# Reading the interface of a minibinder with a UPF0251 protein

A loop methionine, flanked by polar residues and lying near a strand leucine, marks this site on the target, UPF0251 protein GX581_04255 from Clostridia. A 94-residue minibinder faces it with two helices and the loop between them. Nothing here is measured: all structures and binding outcomes are computed predictions.

Target sequence: MSRPRKFRKVCQMPDNSRFGPLDAPEGINDYVNMTVDEYETIRLIDLEGFNQEECAQQMNVARTTVQGIYVNARRKLAESLVEGKGLLIDGGEYTLCEEADDVCGPGCRRRRRGQGGNHRRGR

Starting binder: SRELKQLVKYFLRHSDDPELYSTAVEQFLIYLSEKYGFEVDPEELAEKMKEKMKKGGVEDVKELREIIEKYKNDEEKLVEELLKFFKRVKKEYQ

The predicted pose of the binder on its target:
């Protein structure tokens, strides 16, 4: 019996999947790998202002699962930035949310710029 | 569908990169398996297609790109052609 590999709900694929220092004189030769679901926790928590419980509800996993994913994502982001490595976003155990944006949860709606957030957690 | 549109965009942007090509292929296969009953191990087939591309075999990625470019605005036809493509490729990789 085959099990599908779709445990975490992700709103969308990343627009860009390779990042790195623009001023690297020899180009980028070393990459830190981040999974798509790891990237999603960074987006939801650090960009959209979700706490870990809200992120877990959005991604349809337990809060402790988000805590583990998020800690790893933060470490990988820091490693890429501090050590001047590229960041490659690929892979992971996730599925894309198929429903309309309203059904997929608030994390799948675009944040409106220029109106400010009504989010109590702020920026 | 929302998911299929995102996978199309991702593939067209990243298909020259074997790692991202493999990521896209795996997600296409998961989508086809769940929505249309296509029998496949998505990770296994995506890995085999990636390895062939790394070895210089670019026929599969080129054909997949052509299918997607041609039918990206016609979801029913796109799905039909994706199923034909992946059924043939799966059989070739036994």
């Amino acid at each position: 019996m085959s099990r599908p590999r779709k445990f975490r709900k992700v709103c969308q694929m990343p627009d860009n999947s390779r990042f790195g220092p623009l001023d690297a004189p020899e180009g980028i030769n070393d990459y830190v790998n981040m999974t798509v679901d790891e990237y999603e926790t960074i987006r939801l928590i650090d960009l959209e202002g979700f706490n870990q419980e809200e992120c877990a509800q959005q991604m349809n996993v337990a809060r402790t699962t988000v805590q583990g994913i998020y800690v790893n994502a933060r470490r990988k982001l820091a490693e890429s930035l501090v050590e001047g490595k590229g960041l490659l976003i690929d892979g992971g155990e996730y599925t894309l949310c198929e429903e309309a944006d309203d059904v997929c949860g608030p994390g799948c709606r675009r944040r409106r710029r220029g109106q400010g957030g009504n989010h109590r957690r702020g920026r | 569908s929302r998911e299929l549109k995102q996978l199309v965009k991702y593939f067209l942007r990243h298909s020259d990169d074997p790692e991202l090509y493999s990521t896209a292929v795996e997600q296409f296969l998961i989508y086809l398996s769940e929505k249309y009953g296509f029998e496949v191990d998505p990770e296994e087939l995506a890995e085999k297609m990636k390895e062939k591309m790394k070895k210089g075999g670019v026929e599969d990625v080129k054909e997949l790109r052509e299918i997607i470019e041609k039918y990206k605005n016609d979801e029913e036809k796109l799905v039909e052609e994706l199923l034909k493509f992946f059924k043939r490729v799966k059989k070739e990789y036994q």

Each mutant is built on and compared with the incumbent, the best design so far. Residues belong to the binder unless labelled as the target's.

## 1. His14Lys

The predicted outcome of His14Lys for target engagement is essentially no change. Both residues hydrogen-bond from helix 1 to the backbone of target Asp15, and lysine also rests against target Ser17. Either donor apparently serves, and His14 stays.

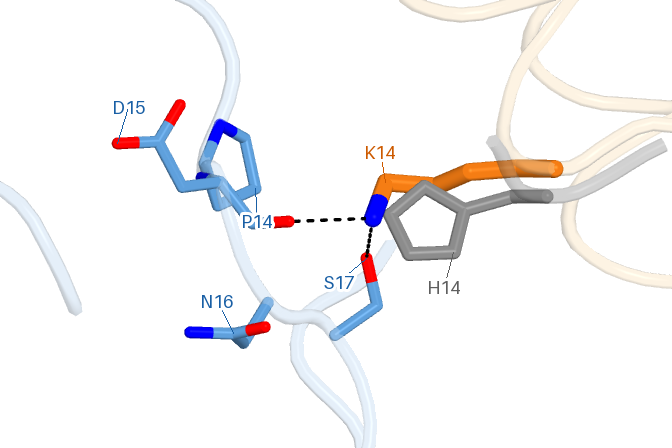
His14Lys, with the old side chain gray, the new one orange, and target Pro14, Asp15, Asn16 and Ser17 blue. Dashes in these pictures mark polar contacts in a single prediction; the discussion ignores those that don't recur across predictions.

## 2. Asp17Ser

The Asp17Ser mutant is predicted to gain a great deal of affinity. This loop position gives up its salt bridge to target Arg18, but Tyr10 now meets target Pro14, and His14 trades its bond to target Asp15 for hydrogen bonds to target Ser17. A small, neutral residue may let its neighbours settle better. Ser17 is carried forward.

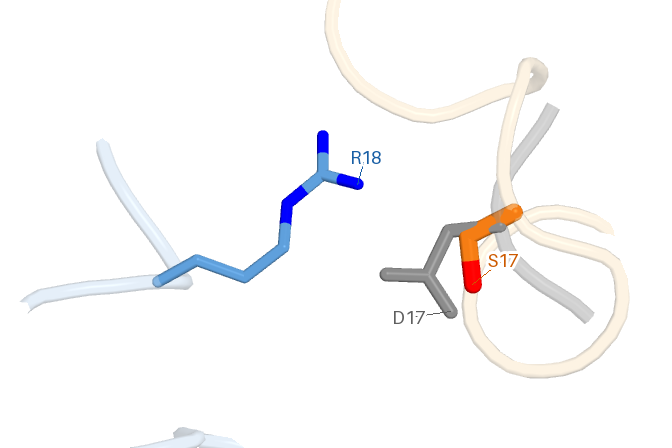
Asp17Ser beside target Arg18.

## 3. Arg2Val and Lys9His

With Arg2Val and Lys9His, predicted affinity is greatly diminished. In the incumbent's first helix, Arg2 hydrogen-bonds to the backbone of target Cys11, and Lys9 pairs with target Asp15. Removing two positive charges near acidic target residues may be costly, but the mutant has no reliable pose, and neither edit can be blamed alone.

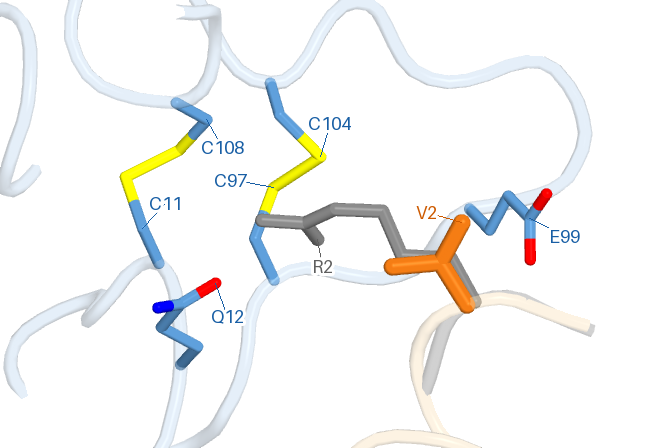
Arg2Val laid onto the earlier design's pose, near target Cys11, Cys97 and Glu99.

## 4. Thr23Gln

For Thr23Gln, the computed call is much weaker binding. Thr23, on helix 2, hydrogen-bonds to Asp90 in a target strand. Glutamine is also polar but may be too long here, although the mutant cannot be placed with confidence.

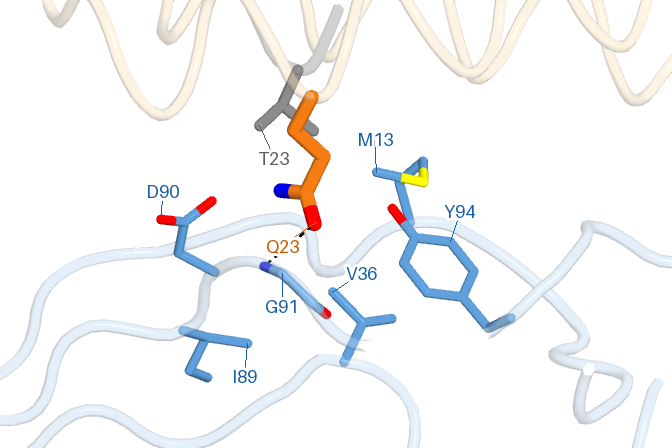
Thr23Gln among target Met13, Asp90, Gly91 and Tyr94.

## 5. Arg2Lys

The modelled outcome of Arg2Lys is no real change in binding. Lysine loses the bond to target Cys11 and only grazes target Glu99, suggesting that positive charge may matter more than arginine's exact contacts. Arg2 stays.

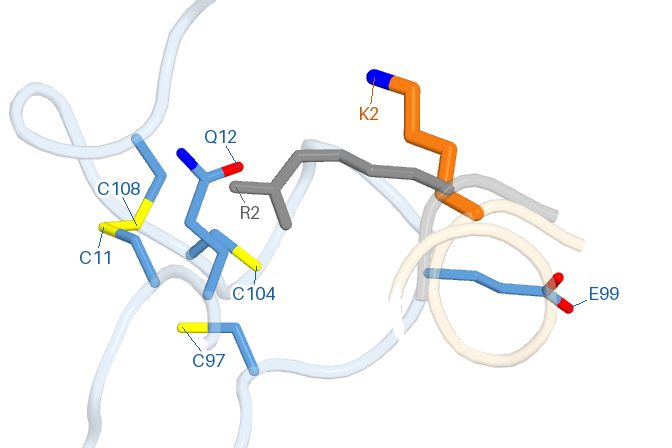
Arg2Lys near target Cys11, Cys97 and Glu99.

## 6. Glu19Tyr

With Glu19Tyr, predicted association deteriorates sharply. Glu19, on helix 2, hardly reaches target Asp90, and the mutant's placement is uncertain, so contacts do not explain the loss. There may be no room for a ring.

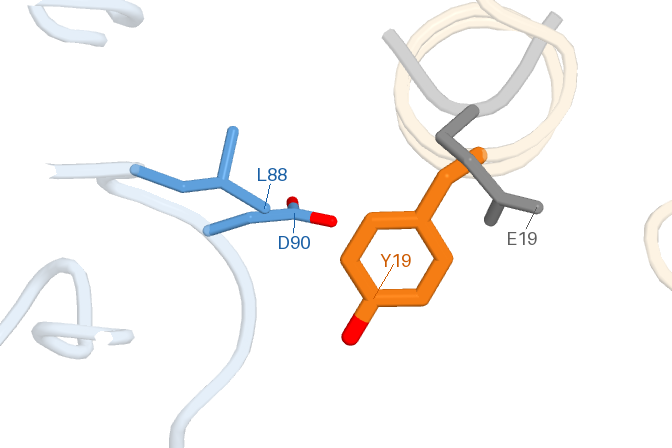
Glu19Tyr beside target Leu88 and Asp90.

## 7. Gln27Phe

The predicted outcome of Gln27Phe for target engagement is a large loss. Gln27, on helix 2, lies against target Tyr94. Phenylalanine could in principle stack there, yet no dependable pose emerges. A rigid ring may not fit where a flexible amide does.

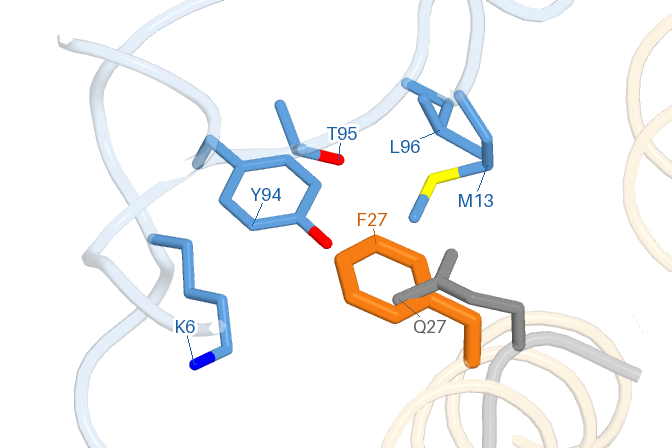
Gln27Phe near target Tyr94, Thr95 and Leu96.

## 8. Thr23His

The Thr23His mutant is expected to lose much of its affinity. Threonine's hydrogen bond to target Asp90 again gives way to an uncertain pose. Histidine and glutamine can both donate hydrogen bonds, so their shared failure suggests a size limit.

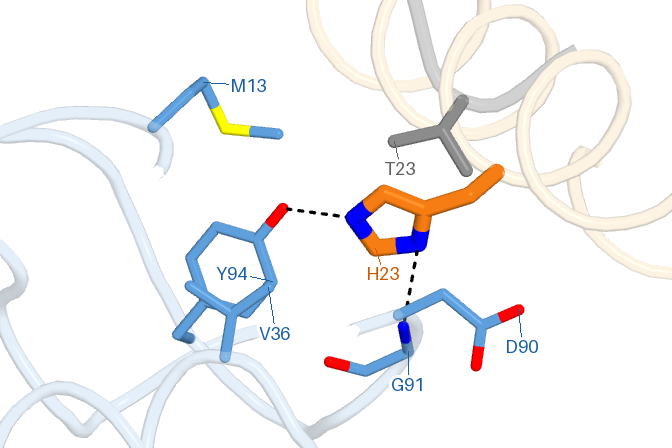
Thr23His among target Met13, Asp90, Gly91 and Tyr94.

## 9. Gln6Ser and Arg13Lys

After Gln6Ser and Arg13Lys, computed affinity is diminished. Both helix 1 positions keep their partners: target Gln12 and Met13 for Ser6, and target Asp15 and Asn16 for Lys13. Elsewhere, His14 loses its bond to the backbone of target Ser17, and Leu20 leaves target Arg18. The shorter side chains may shift the binder, but their effects cannot be separated.

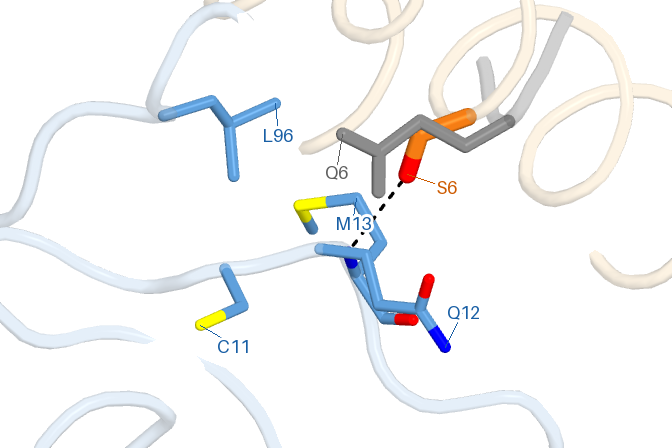
Gln6Ser near target Cys11, Gln12 and Met13.

## 10. Tyr10Arg

For Tyr10Arg, the prediction is far weaker binding. Tyr10 presses from helix 1 against target Met13 and Pro14, whereas the mutant finds no trustworthy pose. That nonpolar patch probably suits an aromatic ring better than a charged group that is costly to strip of water.

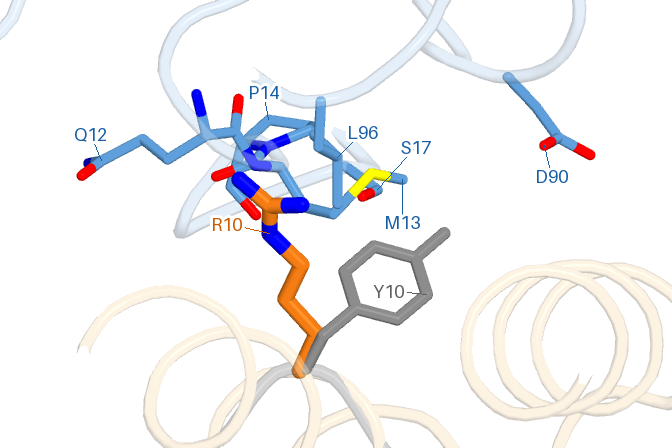
Tyr10Arg laid onto the earlier design's pose, near target Met13, Pro14 and Leu96.

## 11. Lys9Arg and Asp16Glu

The computed outcome of Lys9Arg with Asp16Glu is a loss of binding. Arg9 keeps the salt bridge to target Asp15, but loop residue 16 loses its bridge to target Arg18. Glutamate's extra carbon may misplace the charge, though this pair cannot establish that.

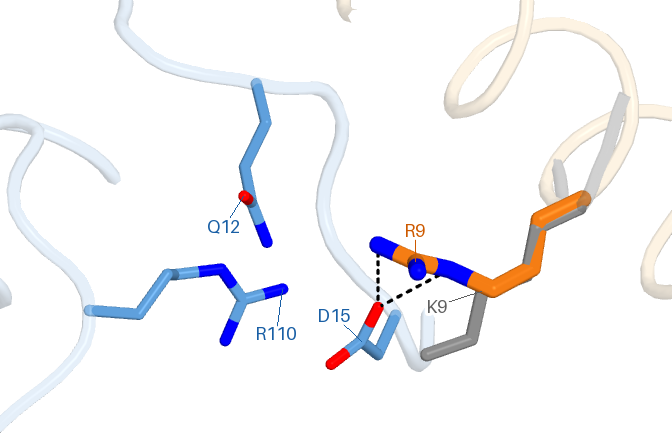
Lys9Arg near target Gln12, Asp15 and Arg110.

## 12. Glu3Val and Gln6Asp

With Glu3Val and Gln6Asp, modelled association seems to improve. On helix 1, Val3 keeps contact with target Leu96 and adds target Glu98, plausibly helped by the removal of a like charge. Asp6 retains the hydrogen bond to the backbone of target Met13 and now also nestles against that residue. Either edit or both could be responsible, and both are carried forward.

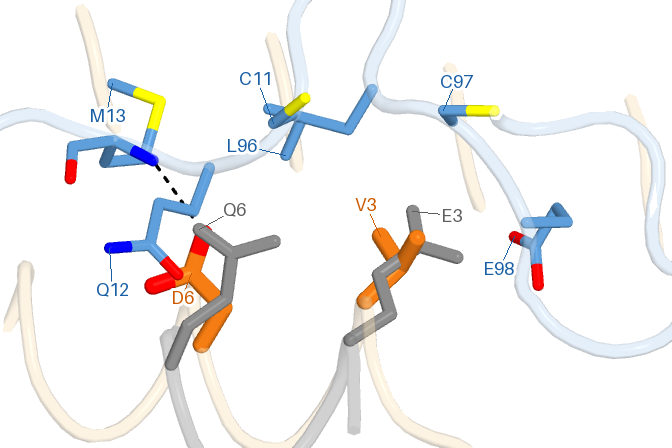
Gln6Asp and Glu3Val with target Gln12, Met13, Leu96 and Glu98.

## 13. Lys9Arg

The predicted outcome of Lys9Arg alone is improved engagement. The salt bridge to target Asp15 fades to a glancing contact, while Thr23 regains a bond to target Asp90 that the previous step lost. Some packing disappears too, so the contacts give no clear explanation. Arg9 joins the incumbent. This casts suspicion on Asp16Glu in mutant 11, although the background differs.

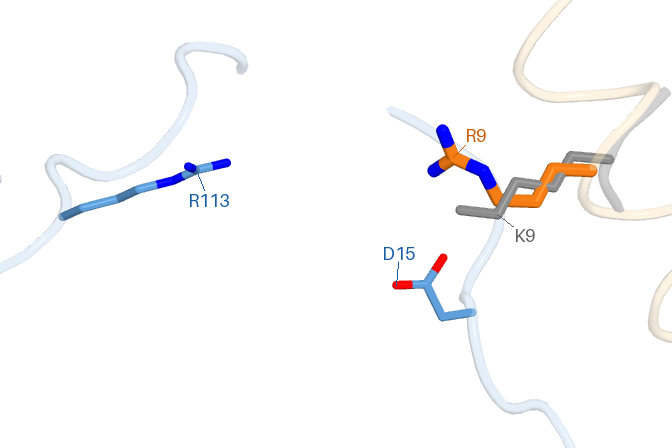
Lys9Arg near target Asp15 and Arg113.

## 14. Asp6Gln

The Asp6Gln mutant is predicted to lose affinity. Glutamine still bonds to the backbone of target Met13 but no longer sits snugly against it, and Thr23 switches from target Asp90 to the backbone of target Gly91. This reversal isolates position 6 and favors aspartate, perhaps for its closer fit.

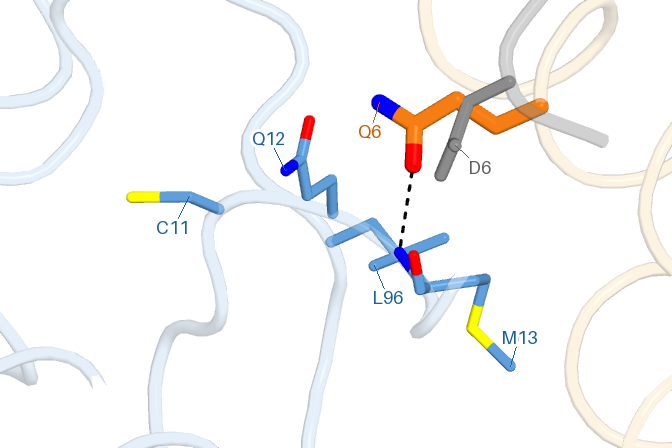
Asp6Gln near target Gln12, Met13 and Leu96.

## 15. Asp6Gln and Glu44Lys

With Asp6Gln and Glu44Lys, computed affinity falls below the incumbent's. Gln6 adds a bond to the backbone of target Cys11 but again loses packing against target Met13. Position 44, on helix 3, has no lasting target contact in either form, so Asp6Gln is the likelier cause.

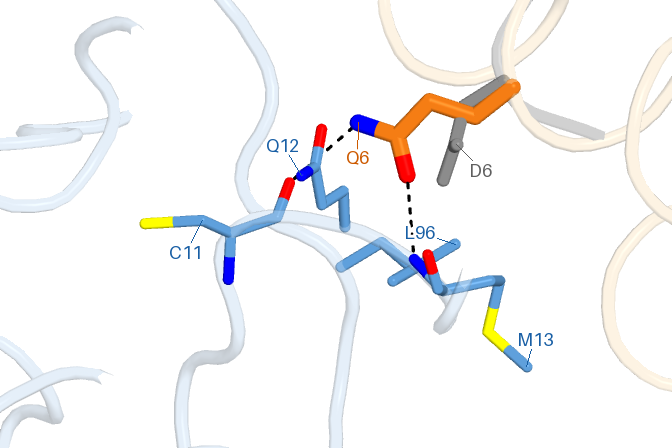
Asp6Gln with target Cys11, Gln12 and Met13.

## 16. Val3Trp

For Val3Trp, the computed call is greatly weakened binding. Tryptophan touches target Leu96 but loses target Glu98. Next door, Arg2 loses its bond to the backbone of target Cys97 and approaches the like charge of target Arg110. The bulky ring may displace this end of the helix.

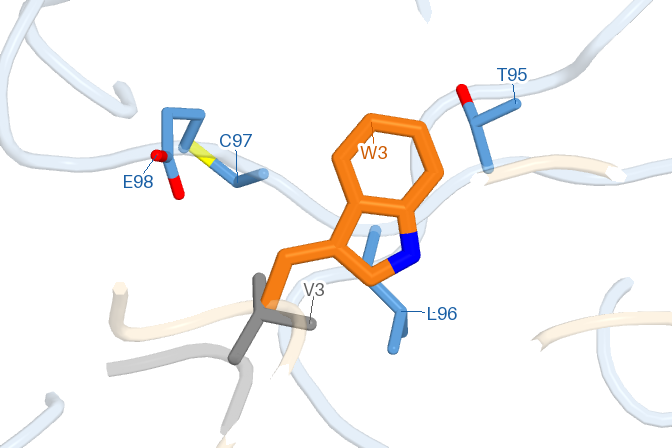
Val3Trp beside target Leu96, Cys97 and Glu98.

## 17. His14Asn and Ser17Ile

The predicted outcome of His14Asn with Ser17Ile is a loss of binding. Asn14 exchanges histidine's contacts with target Asp15, Asn16 and Ser17 for a hydrogen bond to target Arg18, on which Ile17 also leans. Thr23 loses its bond to target Asp90. The new contacts apparently do not repay the old, though neither edit is isolated.

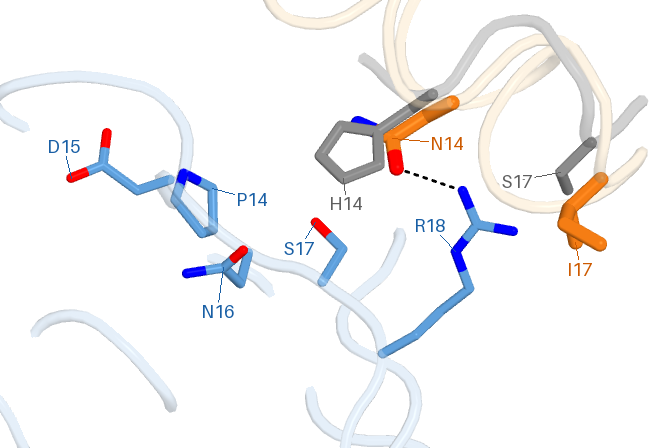
His14Asn and Ser17Ile with target Asp15, Asn16, Ser17 and Arg18.

## What this target wants

The best design carries Glu3Val, Gln6Asp, Lys9Arg and Asp17Ser. Its interface is modelled with confidence, and its predicted binding is far better than the starting binder's.

Final binder: SRVLKDLVRYFLRHSDSPELYSTAVEQFLIYLSEKYGFEVDPEELAEKMKEKMKKGGVEDVKELREIIEKYKNDEEKLVEELLKFFKRVKKEYQ

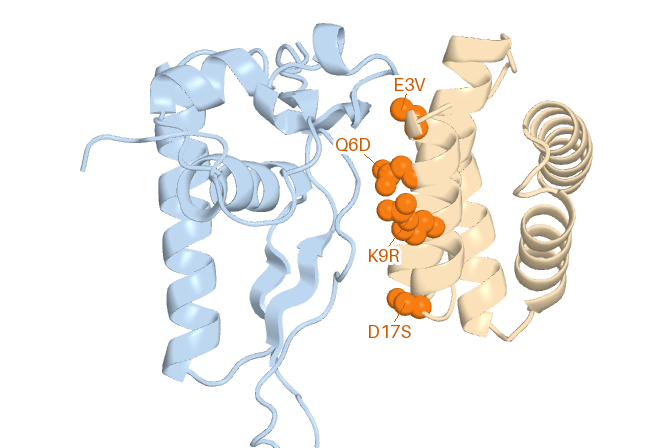
The final complex, with the target pale blue, the binder pale orange, and side chains that differ from the start as orange spheres.

On helix 1, the predictions favor compact Val3 against target Leu96, Asp6 against target Gln12 and Met13, and aromatic Tyr10 on that same methionine. Position 2 accepts arginine or lysine, while position 9 prefers arginine for unclear reasons. Hydrogen-bond donors, Arg13 and either histidine or lysine at 14, meet the target loop around its Asp15.

In the binder's loop, the predictions favor small, neutral Ser17, with Asp16 supplying the salt bridge to target Arg18. On helix 2, they favor short, polar Thr23 at target Asp90 and Gln27 against target Tyr94, with the unedited Leu20 adding packing.

The changes to avoid, by these predictions, are the aromatic replacements tried at 3, 19 and 27, larger residues at 23, arginine at 10, and removal of the positive charges at 2 and 9 together.